Mutational analysis of a minibinder designed against a Haladaptatus cupredoxin domain-containing protein

The target is a cupredoxin domain-containing protein from an unclassified Haladaptatus.

Target sequence: MVQTTTRRRLLQSSGLLFVAATAGCTGGGSDDGGGDGAPAASFTLGGETSGWQGQSPDEIAETTNPTLQLTAGETYELTWENLDGMEHELIIEDGNGSELEATESNDEKGATESITFEATSEMASYYCEYHPEQMRGSVEVSEE

Starting binder sequence: NLELFFFIMRIIRKAWKVMSKRQKKEMIDMLERMIKRMAERVERASGEERAMLERMLRHMQRQRKNFLKKYEALQ

All structures and mutational effects described here come from computation, and none has been measured experimentally.

Candidate 1 changes binder R to K at position 10, R to N at position 13 and R to Q at position 62, and the modelled interface deteriorates sharply. In the incumbent, R10 and R13 of helix 1 meet target E87, while R62 of helix 3 forms salt bridges with target E89, E99 and E129. No reliable pose emerges, plausibly because two positive charges facing acidic residues are removed.

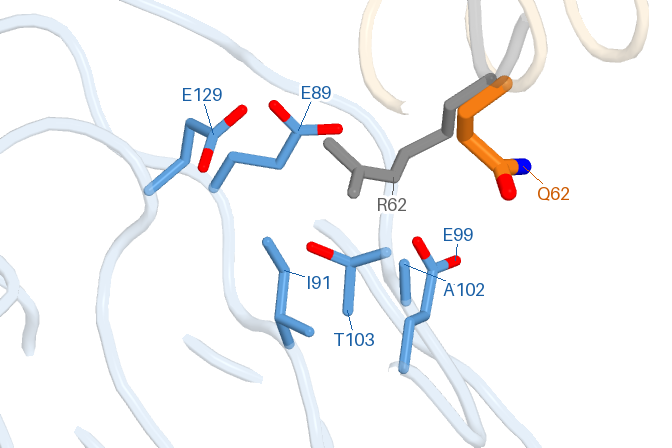
R to Q at binder position 62, overlaid on the incumbent's pose near target E89, E99 and E129, with the old side chain gray, the new one orange and target residues blue. Dashes in these pictures mark polar contacts in a single prediction; the text follows the consensus of the predictions, so the two can differ.

Candidate 2 combines K to R at position 17, R to K at position 55 and R to E at position 62. It underperforms greatly in silico and cannot be placed with confidence. Binder K17 (helix 1) originally pairs with target E108, and R55 (helix 3) with target E129. Those substitutions conserve charge, so the likeliest culprit is the new carboxylate among the target's glutamates.

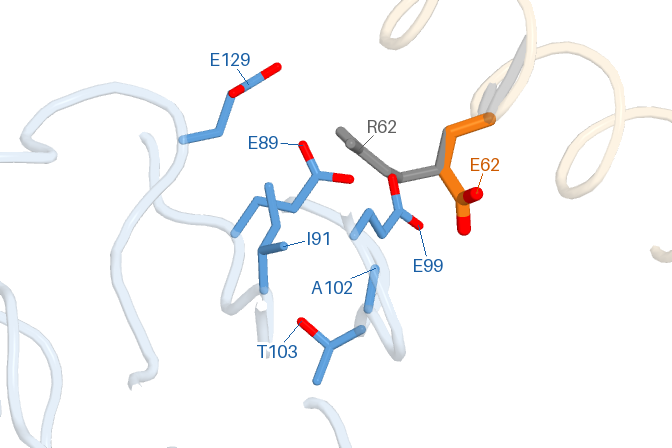
R to E at binder position 62, overlaid on the incumbent's pose near target E89, E99 and E129.

Candidate 3, with M to K at position 38 and N to L at position 66, is computed to be unfavorable. Position 38, in helix 2, has no lasting target contact either way. In helix 3, leucine rests against target E104 as asparagine does. A nonpolar group may suit this acidic neighbor poorly, but the contacts do not explain the decline.

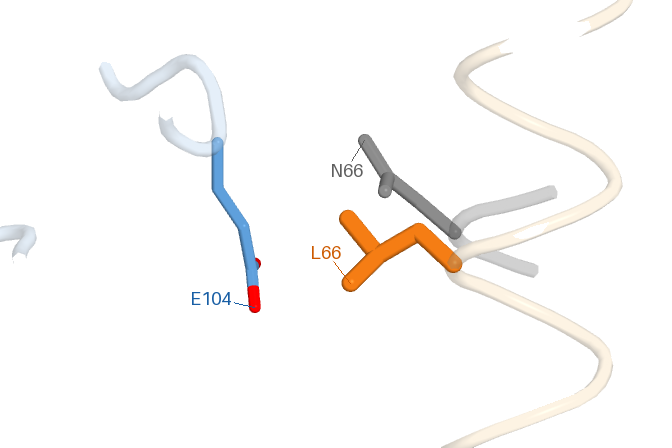
N to L at binder position 66, beside target E104.

Candidate 4 introduces R to L at position 13 and R to E at position 62, and the modelled interface deteriorates severely. No convincing pose remains. Leucine cannot reproduce the salt bridge from binder R13 to target E87, and glutamate probably turns attraction to target E89, E99 and E129 into repulsion.

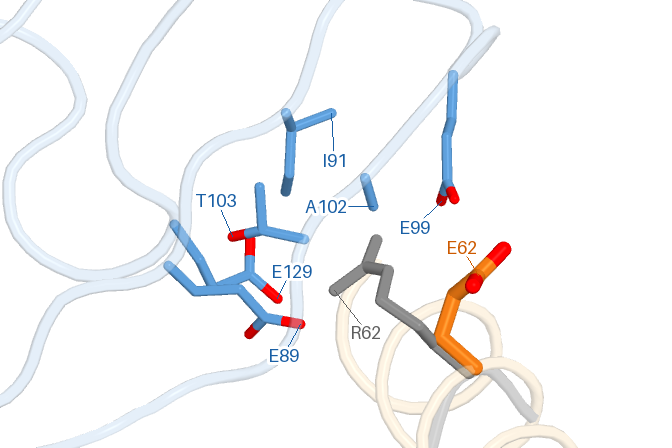
R to E at binder position 62, superimposed on the incumbent's pose among target E89, I91, E99 and E129.

Candidate 5 carries F to P at position 6 and K to R at position 14, a pair computed to be highly unfavorable. In the incumbent's helix 1, F6 lies against target E129 and Y130, and K14 pairs with target D107. Arginine keeps the charge, whereas proline removes the aromatic ring and tends to break helices, which may be why the pose becomes uncertain.

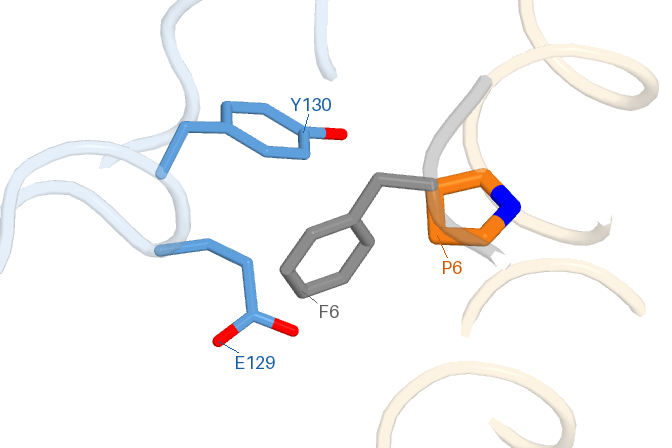
F to P at binder position 6, overlaid on the incumbent's pose beside target E129 and Y130.

Candidate 6 substitutes R to K at both positions 55 and 62 and underperforms by a wide margin in silico. Binder R55 normally engages both the side chain and the backbone of target E129, which R62 also reaches. Charge is conserved yet no dependable pose is found, suggesting that arginine's reach and hydrogen-bonding capacity matter at one or both sites.

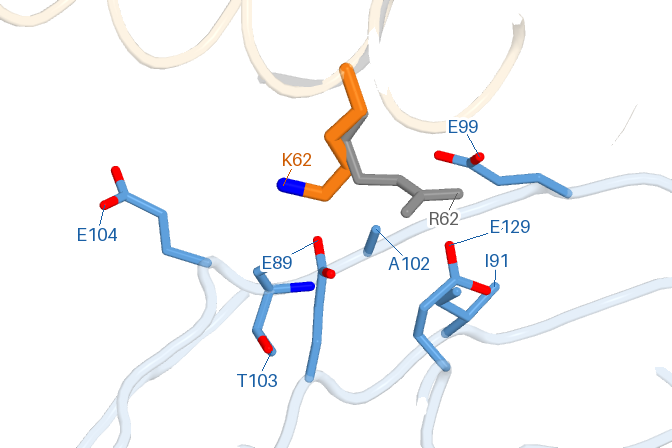
R to K at binder position 62, overlaid on the incumbent's pose near target E89, E99 and E129.

Candidate 7 brings A to E at position 51 and N to K at position 66, both in helix 3, and the modelled interface improves. Position 51 has no persistent target contact before or after. Whereas binder N66 only rests against target E104, K66 forms a salt bridge with target E89, a plausible but unisolated source of the gain. The pose shifts: binder R13 and R55 gain hydrogen bonds to target Y130, and R55 meets target P132 but loses its salt bridge to target E129. Both mutations are carried forward in the new incumbent.

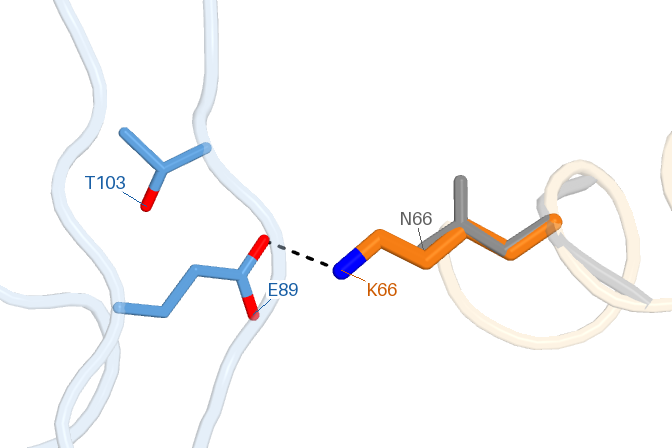
N to K at binder position 66 near target E89 and T103, with the previous binder overlaid on the new pose.

Candidate 8 has F to Y at position 6, R to L at position 13 and R to K at position 62. It performs about as well as the incumbent in silico and is not adopted. In a different pose, the binder's aromatic ring moves from target Y130 to P132, and L13 trades polar bonds with target E87 and Y130 for packing against them. Binder K62 keeps the salt bridges to target E89, E99 and E129, so lysine can serve here in at least one context.

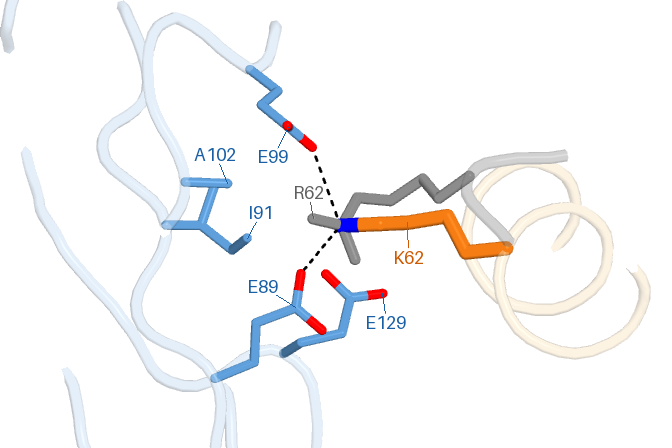
R to K at binder position 62, with target E89, I91, E99, A102 and E129.

Candidate 9 pairs S to N at position 20 with K to L at position 66, and the result is computed to be strongly unfavorable. Binder S20 sits in a loop without sustained target contact. Leucine cannot replace the salt bridge from binder K66 to target E89, which may explain why no trustworthy pose results.

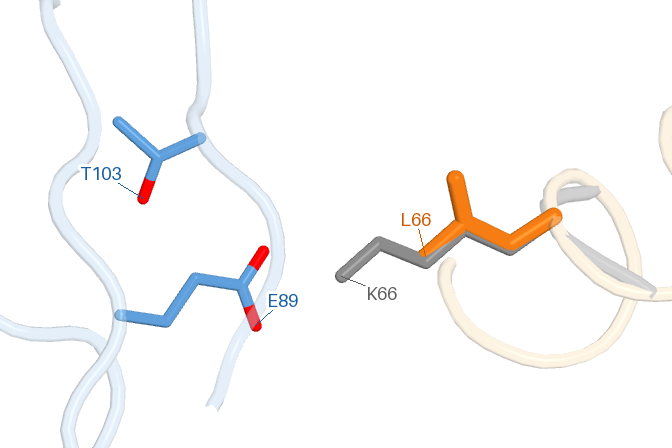
K to L at binder position 66, overlaid on the incumbent's pose near target E89 and T103.

With R to E at position 10 and H to Y at position 59, candidate 10 shows a steep deterioration of the modelled interface. In this incumbent, R10 pairs with target D107, and H59 of helix 3 hydrogen-bonds to target E129 and lies against Y130. Charge reversal, crowding by the larger ring, or both could leave the pose unresolved.

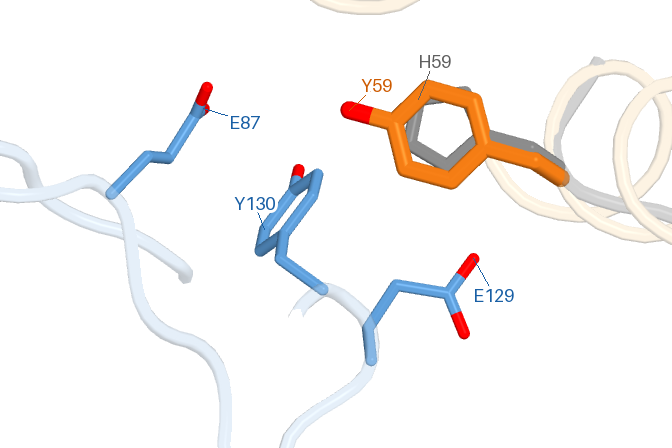
H to Y at binder position 59, overlaid on the incumbent's pose near target E87, E129 and Y130.

Candidate 11 makes neighboring mutations in helix 3, K to R at position 65 and K to L at position 66, and markedly underperforms in silico. Binder R65 gains a salt bridge to target E99, where K65 has no stable contact, but L66 gives up target E89 and merely packs against E104. As the pose shifts, binder R58 also loses its bonds to target Y127 and E129. The new ion pair apparently cannot offset these losses.

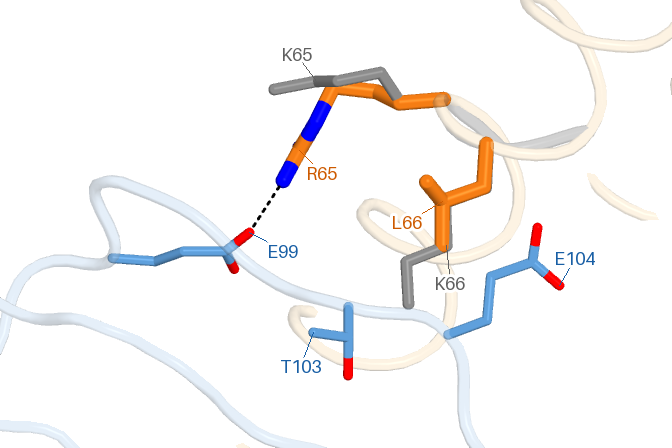
K to R at binder position 65 and K to L at position 66 near target E99, T103 and E104, with the previous binder overlaid on the new pose.

Candidate 12 contains F to R at position 6, R to N at position 10 and R to Q at position 58, and is computed to be very unfavorable. The mutations remove the ring touching target Y130 and the charges paired with target D107 and, from helix 3, E129. The binder has no well-defined placement, and the individual effects cannot be separated.

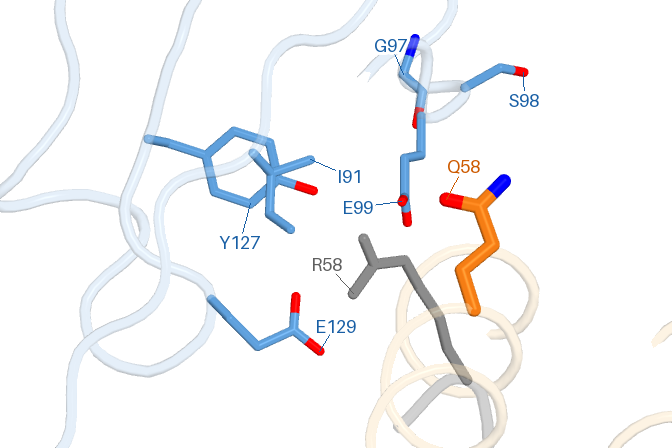
R to Q at binder position 58, near target E99, Y127 and E129.

Candidate 13 changes F to H at position 5, S to N at position 20 and F to N at position 67, and outperforms the incumbent in silico. These sites, in helix 1, a loop and helix 3, make no consistent target contact before or after, so direct contacts do not explain the gain. In the shifted pose, binder R55 regains its salt bridge to target E129, while R10 loses target D107 and R13 its hydrogen bond to target Y130. This candidate becomes the incumbent. Since it shares N20 with candidate 9, that earlier decline more likely stems from L66.

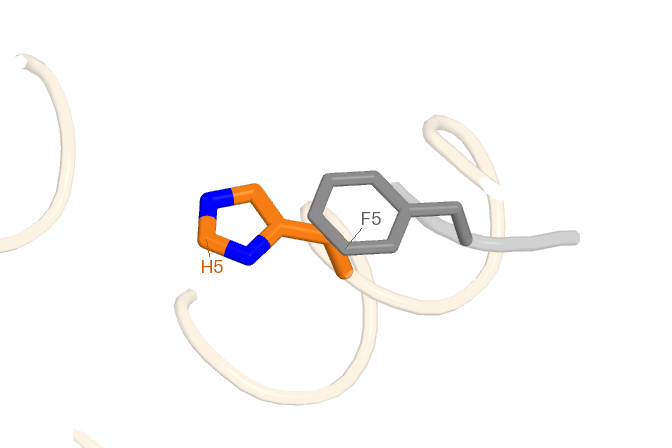
F to H at binder position 5, with no target residue close enough to be drawn.

For candidate 14, with F to M at position 6 and R to F at position 62, the modelled interface deteriorates drastically. Methionine replaces the ring lying against target E129 and Y130. Phenylalanine might preserve packing with target I91 but offers no charge to target E89, E99 or E129, a probable reason that no credible pose appears.

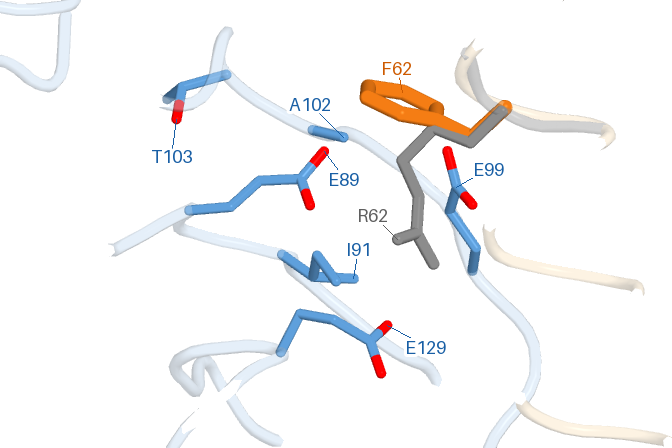
R to F at binder position 62, overlaid on the incumbent's pose near target E89, I91, E99 and E129.

Candidate 15 alters helix 3 by R to Y at position 55, K to E at position 66 and K to R at position 69, and badly underperforms in silico. Binder K69 has no regular target partner. Tyrosine forfeits the salt bridge to target E129, and glutamate replaces a lysine that contacts target E89, E104 and the T103 backbone. Lost attraction and added repulsion probably account for the indeterminate pose.

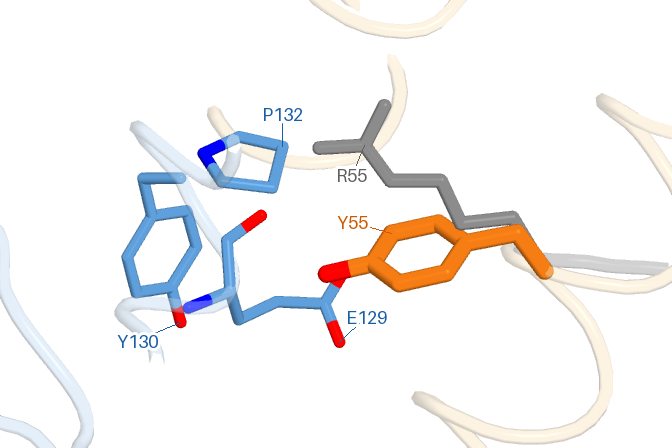
R to Y at binder position 55, overlaid on the incumbent's pose near target E129, Y130 and P132.

Candidate 16 applies R to E at position 13, K to N at position 14 and K to W at position 70, and is computed to be decidedly unfavorable. The original residues form salt bridges with target E87, D107 and, from helix 3, E104, respectively. Reversing or removing all these charges plausibly explains the lack of a reliable pose.

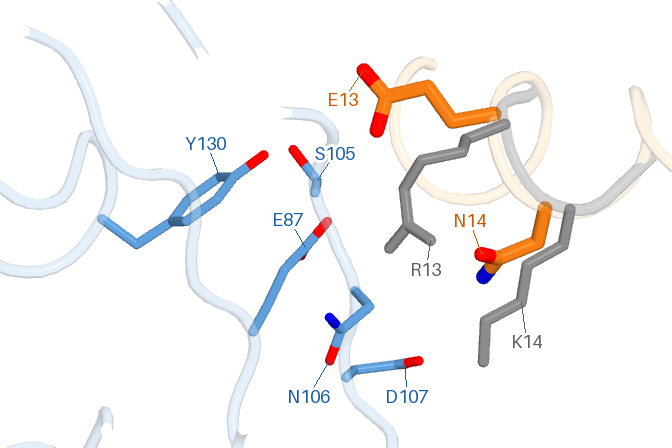
R to E at binder position 13 and K to N at position 14, overlaid on the incumbent's pose near target E87, S105 and D107.

Candidate 17 combines R to K at position 62, K to S at position 66 and K to N at position 70, and the modelled interface deteriorates substantially. Its pose is uncertain. Because lysine at position 62 is tolerated in candidate 8, the likelier cause is the loss of the helix 3 charges facing target E89 and E104.

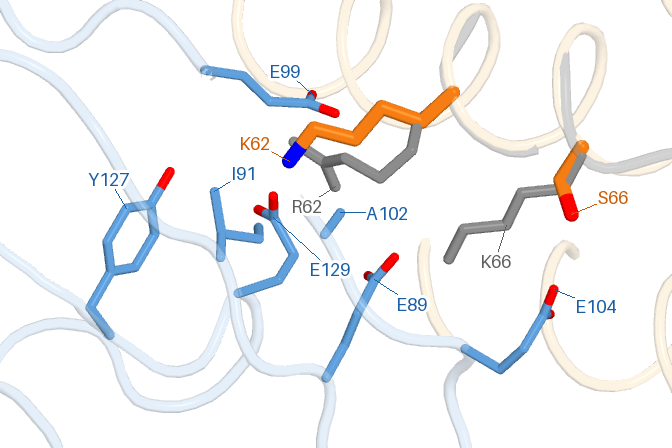
R to K at binder position 62 and K to S at position 66, overlaid on the incumbent's pose near target E89, E99, E104 and E129.

The best design overall is candidate 13, which has a confidently predicted interface and far outperforms the starting binder in silico. It carries F to H at position 5, S to N at position 20, A to E at position 51, N to K at position 66 and F to N at position 67.

Final binder sequence: NLELHFFIMRIIRKAWKVMNKRQKKEMIDMLERMIKRMAERVERASGEEREMLERMLRHMQRQRKKNLKKYEALQ

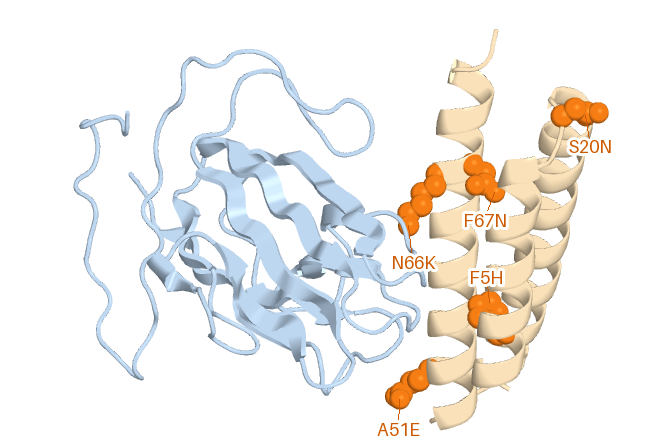
The whole final complex, with the target pale blue, the binder pale orange and side chains that differ from the start shown as orange spheres.

The predictions favor a binder that presents long, positively charged side chains to this acidic surface. On helix 3, position 62 needs a cation for target E89, E99 and E129, with arginine the safer choice and lysine tolerated in only one combination. Binder R55 engages target E129, K66 reaches target E89, and K70 pairs with target E104. On helix 1, R10 and R13 face target E87 and K14 faces target D107, although leucine at position 13 is accepted in a different pose. An aromatic ring at binder position 6 and histidine at position 59 suit the target loop around E129 and Y130.

The predictions disfavor glutamate at binder positions 10, 13, 62 and 66, uncharged residues at positions 62 and 66, replacement of R55, and proline at position 6. Every candidate combines mutations, so these preferences are inferences, and the gain in candidate 13 suggests that positions without direct target contact also deserve attention.